The target is a DUF4440 domain-containing protein from Pseudomonadota.

Target sequence: MQVEPIREEILRLERERCRALVARDLQALAGLMDDRLVHVHATGKVDDKAQYLEMVAQHIDFLRVERADMNVRVHGDTAIASGHLEQAIVLRESGEKRLMKAYATQVWIRSEGAWRQCAFQATNT

Starting nanobody, numbered sequentially along the chain: QLQLVESGGGLVQAGGSMRLSCAASRNIDKYVMGWHRQAPGKQRELVAKIDFGGIYYADSVKGRFTISRDNTKNTVYLQMNSLKVEDTAVYYCAAQFVYVPVEYWGQGTQVTVSS

Backbone model:
Amino acid sequence: MQVEPIREEILRLERERCRALVARDLQALAGLMDDRLVHVHATGKVDDKAQYLEMVAQHIDFLRVERADMNVRVHGDTAIASGHLEQAIVLRESGEKRLMKAYATQVWIRSEGAWRQCAFQATNT
Amino acid sequence: QLQLVESGGGLVQAGGSMRLSCAASRNIDKYVMGWHRQAPGKQRELVAKIDFGGIYYADSVKGRFTISRDNTKNTVYLQMNSLKVEDTAVYYCAAQFVYVPVEYWGQGTQVTVSS
């Protein structure tokens, strides 16, 4: 199995995830996520897929989402991606703006020819 | 932008009870709510909180204090029973947003326990 094309595909999917967050494109986000997603926020809150999509829909506006220095390791139908994450956000309920800097590790799994994110965890830096 | 206003403090005799309230200016469903206190000459300490993993109490108040929340009233309570002189402190309500580390604090309410 060729690793470099898979690495490039994971990076493309992560760029699409970042675009979809900023656009609030819930359909695109849901298509990128495995139904058994575990998303751990930097606060330690653990969301499933539906809870994460509710957060995007109702609670946070993403103004900018950027990744840097991404490392992708491929093992069969599993890819582990890690790198810097910077998010400029607005808390919708308060209008308060925040710049979040974190390091994030995420897991992508391939099923039926499609890669979907099944885990994400960020730690503030 | 989230405003927190504590009430219910005052003077109480040792062994007595007191209930503190913290009214929030908006819905608190997505906030970890807690109480902290600061005694004279000491650092502020966490007393109790309700978070996504459950309820936490400091060892010094366990069994005597009860935190609760009423999201329909945007209010958090601290029921303090079997009060001791060492519980004397300014009590602060605190809120942390569940998705990002943003904290809001009230101005505090004085609790004085006399022997």
């Amino acid at each position: 199995m060729q690793v470099e094309p898979i690495r490039e595909e994971i990076l493309r999917l992560e760029r699409e995830r970042c675009r979809a967050l900023v656009a609030r494109d819930l359909q695109a986000l849901a298509g990128l996520m495995d139904d058994r997603l575990v998303h751990v926020h930097a606060t330690g809150k653990v969301d499933d897929k539906a809870q994460y999509l509710e957060m995007v829909a109702q609670h946070i506006d993403f103004l900018r989402v950027e990744r840097a220095d991404m490392n992708v390791r491929v093992h069969g139908d599993t890819a582990i991606a890690s790198g810097h994450l910077e998010q400029a956000i607005v808390l919708r309920e308060s209008g308060e703006k925040r710049l979040m800097k974190a390091y994030a590790t995420q897991v992508w799994i391939r099923s039926e020819g499609a890669w979907r994110q099944c885990a994400f965890q960020a730690t503030n830096t | 932008q989230l405003q927190l206003v504590e009430s219910g403090g005052g003077l109480v005799q040792a062994g007595g009870s007191m209930r503190l309230s913290c009214a929030a200016s908006r819905n608190i469903d997505k906030y970890v709510m807690g109480w902290h206190r600061q005694a004279p000459g000491k650092q502020r300490e966490l007393v109790a909180k309700i978070d996504f993993g459950g309820i936490y109490y400091a060892d010094s108040v366990k069994g005597r204090f009860t935190i609760s929340r009423d999201n329909t009233k945007n209010t958090v309570y601290l029921q303090m029973n079997s009060l001791k002189v060492e519980d004397t402190a300014v009590y602060y309500c605190a809120a942390q947003f569940v998705y990002v580390p943003v904290e809001y604090w009230g101005q505090g309410t004085q609790v004085t326990v006399s022997s």

Every complex we look at is a computer model, and every binding outcome is a prediction drawn from those models, not a measurement.

## Step 1: R26Y and V100W

We begin with two substitutions in the binder. In CDR1, R26 hydrogen-bonds to the backbone of target E93, and in CDR3, V100 rests against target I89, L91 and M100. Together, R26Y and V100W are predicted to be damaging, so the starting design remains the parent, the best design so far.

Y26 touches E93 without the hydrogen bond. W100 adds target R98 and L99 to its contacts, and binder Y99 gains a hydrogen bond to target D47, but binder V102 loses target L91 and R98. The tryptophan may crowd out V102, though either substitution could be responsible.

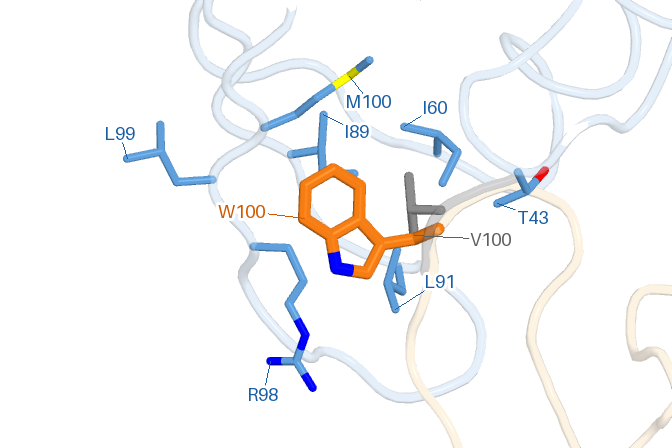
V100W near target I89, L91, R98 and M100, with the old side chain in gray, the new one in orange and target residues in blue. These views use one predicted model apiece and draw its polar contacts as dashes; some don't hold up in repeat predictions, and the text doesn't count them.

## Step 2: V98W and Y99R

In CDR3, V98 touches target K45 and hydrogen-bonds through its backbone to target T43, while Y99 lies against target H41, K45, M55, H59 and I60. Replacing them with tryptophan and arginine is predicted to be severely damaging, and we keep the parent.

The variant cannot be placed reliably on the target. Plausibly, arginine is a poor replacement for a ring on this partly hydrophobic surface, or position 98 lacks room for tryptophan.

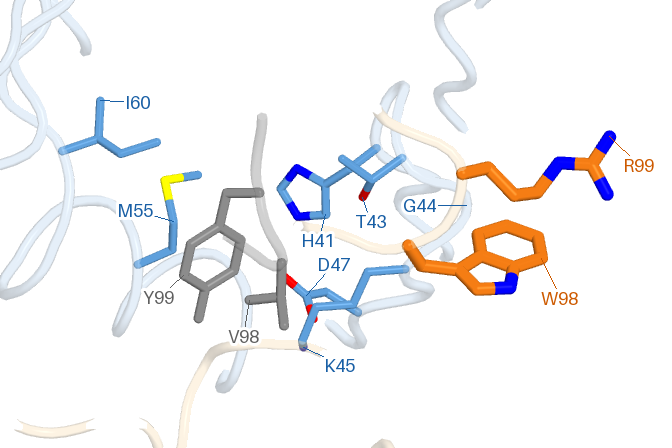
V98W and Y99R laid onto the parent's pose, near target H41, T43, K45 and M55.

## Step 3: K30H

Back in CDR1, binder K30 leans on H59, in a target helix. Histidine here is predicted to be tolerated, with no clear change, and the parent stays.

H30 meets the same target histidine, and binder P101 picks up a contact with target T43. Either side chain seems able to supply this modest contact with H59.

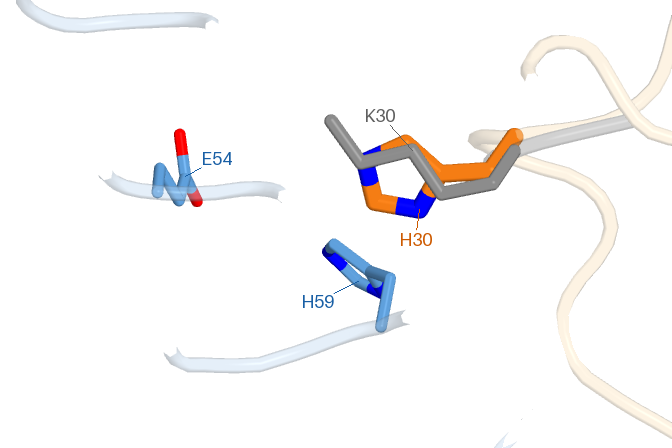
K30H beside target E54 and H59.

## Step 4: K30H and Y99W

Now K30H comes paired with Y99W. The lysine touches target H59, and the tyrosine touches target H41, K45, M55, H59 and I60. This pair is predicted to be advantageous, and both substitutions enter the new parent.

H30 stays on H59. W99 keeps the tyrosine's partners except K45 and adds a hydrogen bond to target D47. Since K30H alone makes little difference, the tryptophan probably supplies the gain. Its indole offers a broad face for packing and an NH that can donate to a carboxylate.

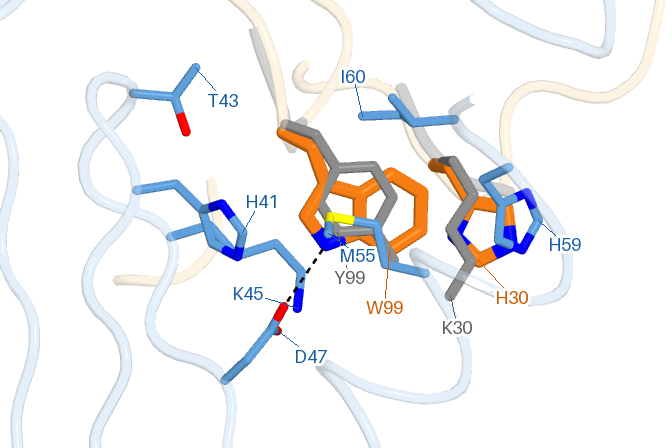
Y99W and K30H among target H41, D47, M55, H59 and I60.

## Step 5: W99L

What about leucine at binder position 99, where tryptophan covers target H41, M55, H59 and I60 and bonds to D47? The substitution is predicted to be highly damaging, so W99 stays.

No dependable binding arrangement emerges. Leucine is smaller and has neither a ring nor a side-chain donor, which suggests that hydrophobicity alone is insufficient here.

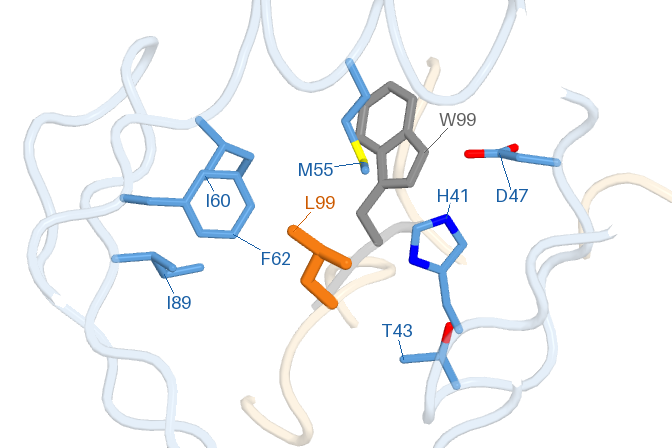
W99L among target H41, D47, M55 and I60.

## Step 6: N27Y and Y31K

Both of these substitutions fall in CDR1. N27 has no consistent contact with the target, and Y31 only grazes target E93. The combination is predicted to be strongly damaging and is left behind.

The model settles on no trustworthy complex, and the parent's sparse contacts here do not explain why. One or both residues may help shape the binding loops.

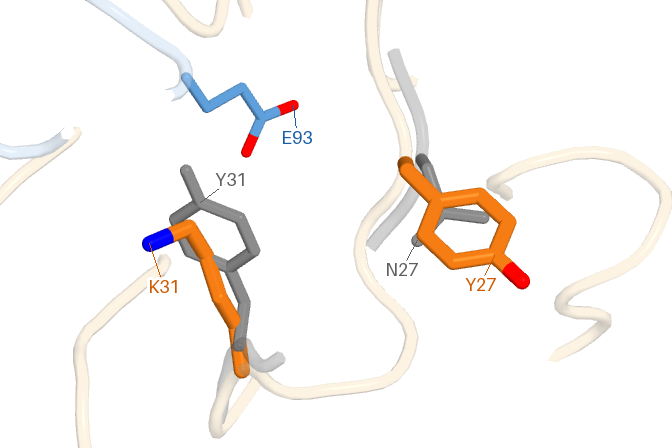
N27Y and Y31K superimposed on the parent's pose, near target E93.

## Step 7: Y31R and Q96H

Here binder Y31, with its light touch on target E93, becomes arginine. Q96, a CDR3 residue without a regular target partner, becomes histidine. The pair is predicted to be severely damaging, and the parent is unchanged.

Again, the binder's placement is uncertain. This step and the previous one both put a positive charge in place of Y31, so its ring may matter, but neither tests that substitution alone.

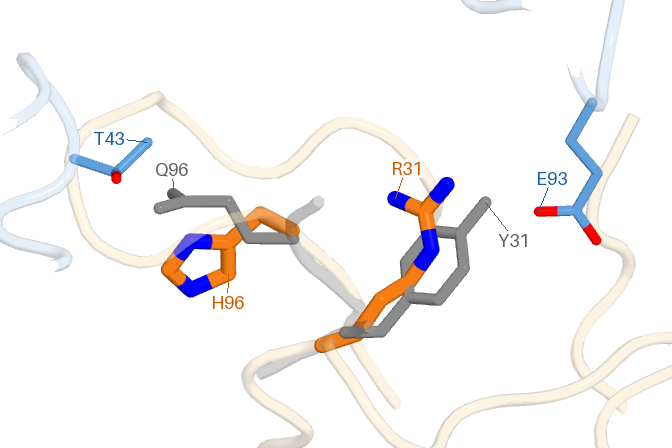
Y31R and Q96H laid onto the parent's pose, with target T43 and E93.

## Step 8: P101T

P101, in CDR3, sits against T43 in a target loop. Threonine in its place is predicted to be advantageous, and we carry it forward.

T101 hydrogen-bonds to target N124, and the binder's framework residue Q1 now touches target E96. The hydroxyl offers a polar interaction that proline cannot make, which may explain the gain. Removing the proline ring could also let the loop adjust.

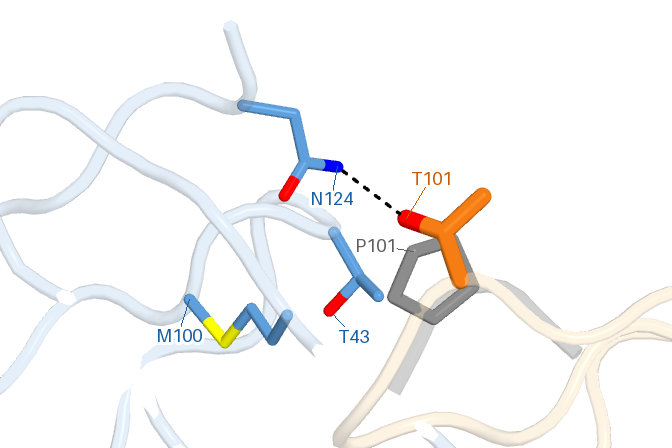
P101T near target T43, M100 and N124.

## Step 9: W99Y

Binder W99, which contacts target H41, M55, H59 and I60 and bonds to D47, now returns to tyrosine. The reversal is predicted to be damaging, so the parent keeps tryptophan.

Y99 covers the same patch and also reaches target K45, but the D47 bond is gone. This single substitution supports our reading of step 4: the indole seems better placed to combine packing with hydrogen bonding.

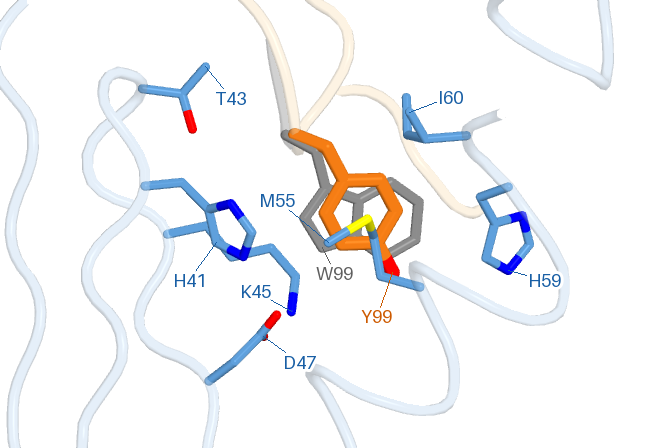
W99Y among target H41, K45, D47, M55, H59 and I60.

## Step 10: W99Y and T101Q

Next, W99Y is joined by T101Q. In the parent, these two CDR3 residues hydrogen-bond to target D47 and N124, respectively. Changing both is predicted to be damaging, and neither substitution is kept.

Y99 again packs without the D47 bond, while Q101 merely skims target A42, T43 and N124. Glutamine may be too long to reproduce threonine's bond, but W99Y is unfavorable by itself, so we cannot assign glutamine a separate cost.

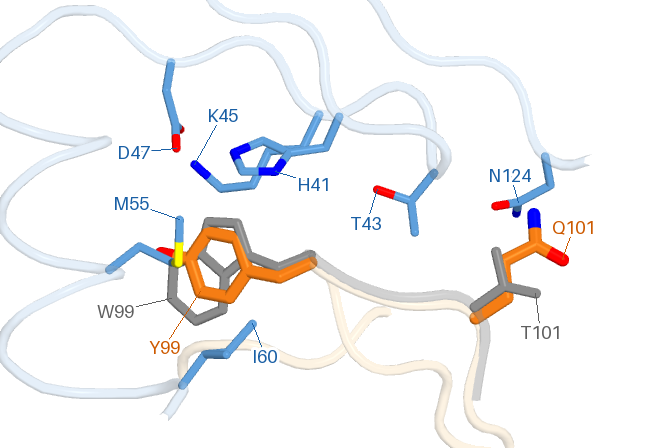
W99Y and T101Q near target H41, T43, D47 and N124.

## Step 11: Q96L and V102I

On the flanks of CDR3, binder Q96 by now brushes target T43, and binder V102 rests on target R98. Leucine at 96 with isoleucine at 102 is predicted to be advantageous, and this variant becomes the parent.

I102 reaches target L91 as well as R98, whereas L96 has no persistent target contact. Isoleucine's extra carbon plausibly improves the packing, although leucine could help from within the binder. The credit belongs to the pair.

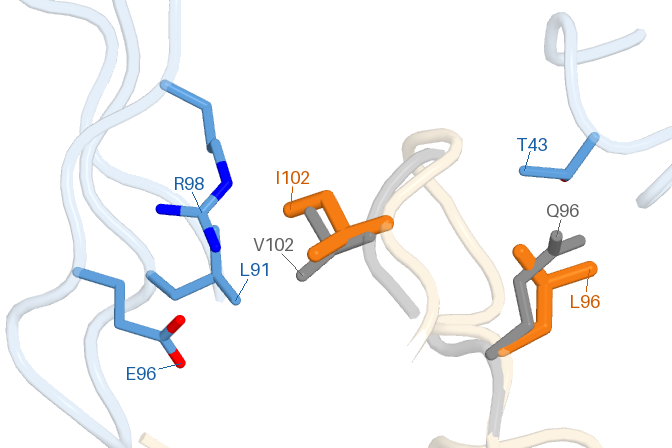
V102I and Q96L with target T43, L91, E96 and R98.

## Step 12: G53R

Over in CDR2, G53 makes no sustained contact with the target. Arginine here is predicted to be tolerated, leaving things about level, and we stay with the parent.

R53 finds no lasting partner either. Its long side chain probably remains in solvent, where it has little effect.

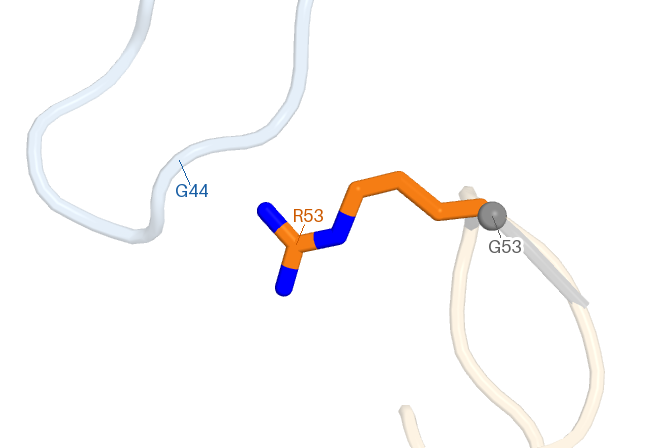
G53R near target G44.

## Step 13: F97S

F97, in CDR3, lies against two hydrophobic target residues, I60 and L91. Exchanging it for serine is predicted to be very damaging, and phenylalanine stays.

S97 hardly reaches target T43 and L91. Elsewhere, binder W99 loses its bond to target D47 and a contact it has by now with K45, and binder R26 loses target S94. New contacts from binder V100 to target R98 and from binder I102 to target E96 do not compensate. The phenyl ring appears both to cover a nonpolar patch and to position the surrounding loop.

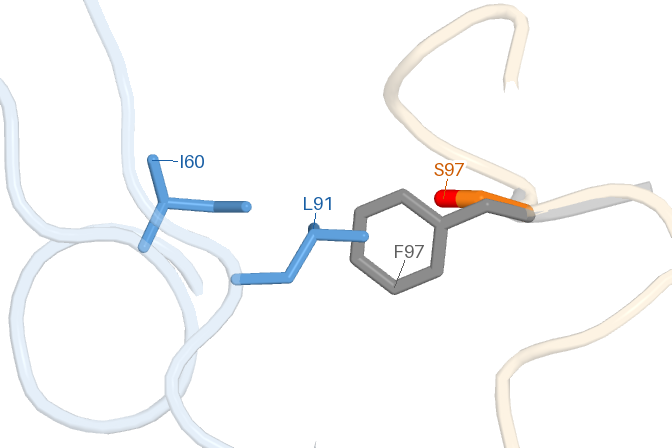
F97S beside target I60 and L91.

## Step 14: V98L

Binder V98 touches target K45 and makes a backbone hydrogen bond to target T43. Leucine, just one carbon larger, is predicted to be damaging, and the parent retains valine.

L98 preserves both interactions, but neighboring W99 loses contact with target I60. Perhaps the compact, beta-branched valine holds the loop in a shape that seats the tryptophan better.

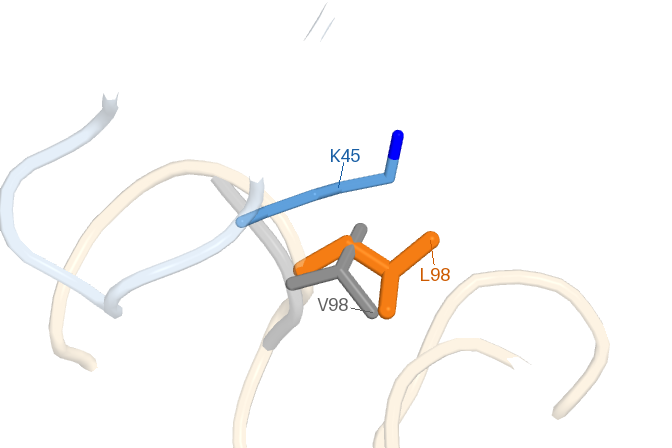
V98L beside target K45.

## Step 15: F97M and V100H

Two CDR3 residues change together: F97, against target I60 and L91, becomes methionine, and V100, now against target I89, becomes histidine. These substitutions are predicted to be severely damaging and are dropped.

There is no reliable complex to inspect. Losing the rigid ring, bringing a polar group to a nonpolar surface, or both could account for the result.

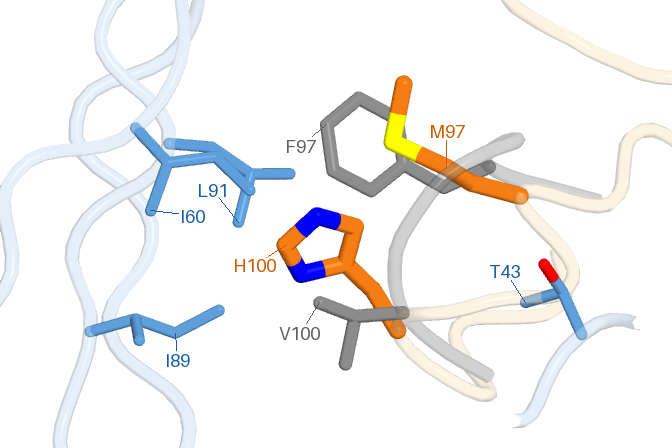
F97M and V100H overlaid on the parent's pose, near target I60, I89 and L91.

## Step 16: F52W and T101P

In CDR2, F52 lies along target T43, G44 and K45. It becomes tryptophan, while binder T101, bonded to target N124, returns to proline. The combination is predicted to be tolerated, roughly matching the parent, which we keep.

W52 covers the same stretch. P101 trades the hydrogen bond for packing against target A42, T43 and N124, and binder W99 loses target K45. Given step 8, tryptophan may offset a cost of proline, or proline may fit this parent better. We cannot tell which.

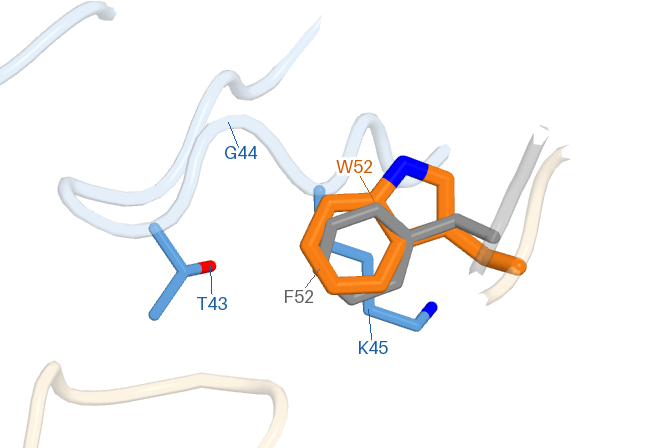
F52W along target T43, G44 and K45.

## Step 17: W99Y

W99Y comes up again, now with L96 and I102 in the binder. Here W99 touches target H41, K45, M55, H59 and I60 and bonds to D47. Tyrosine is once more predicted to be damaging, and the parent stands.

Y99 retains the packing partners but lacks the D47 bond, and a new hydrogen bond from binder Q1 to target E96 does not make up the difference. Again, the indole's size and donor geometry seem to suit this site better.

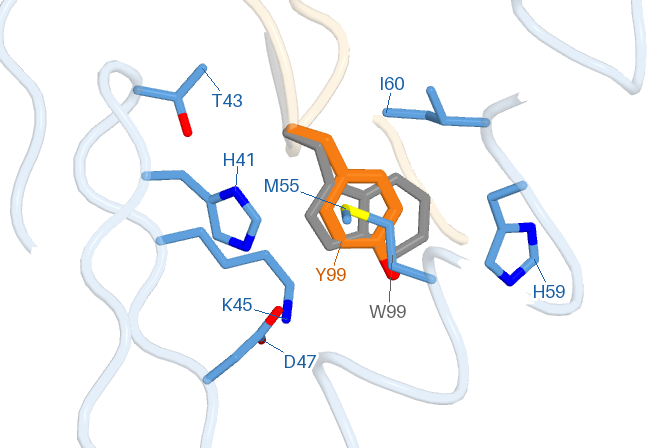
W99Y with target H41, K45, D47, M55, H59 and I60.

## The design and its interface

The best design overall comes from step 11. It carries K30H, Q96L, Y99W, P101T and V102I, is predicted to be far better than the start, and has a confidently modelled interface.

Final sequence: QLQLVESGGGLVQAGGSMRLSCAASRNIDHYVMGWHRQAPGKQRELVAKIDFGGIYYADSVKGRFTISRDNTKNTVYLQMNSLKVEDTAVYYCAALFVWVTIEYWGQGTQVTVSS

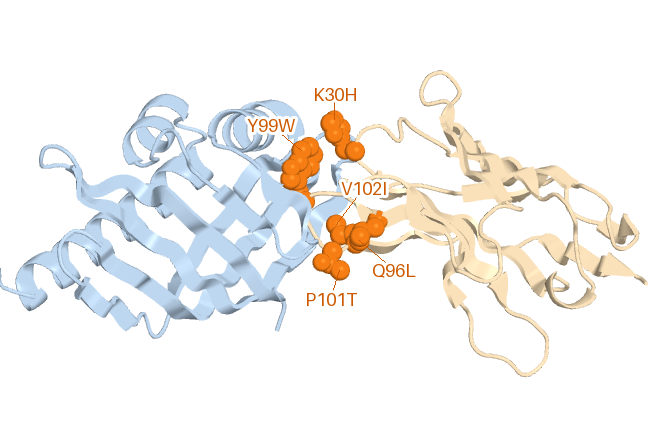
The whole final complex, with the target in pale blue, the binder in pale orange and side chains that differ from the start as orange spheres.

So what does this target want from a binder? The predictions favor a largely hydrophobic CDR3 with well-placed hydrogen bonds. At its center are phenylalanine at 97, against target I60 and L91, and tryptophan at 99, spanning target H41, K45, M55, H59 and I60 while bonding to D47. Between them, a compact valine bonds through its backbone to target T43.

Further along, they favor valine at 100 against target I89, and isoleucine at 102 against target L91 and R98, tested only together with binder L96. Threonine at 101 bonds to target N124, although proline is tolerated alongside F52W. Around this core, an aromatic residue at 52 covers target T43 to K45, while binder R26, H30 and Y104 meet target E93, H59 and E96, respectively.

The predictions argue against serine at 97, leucine at 98, and leucine or tyrosine at 99. With less certainty, because the evidence comes from paired substitutions, they also discourage a bulky or polar residue at 100 and a positive charge in place of the binder's Y31.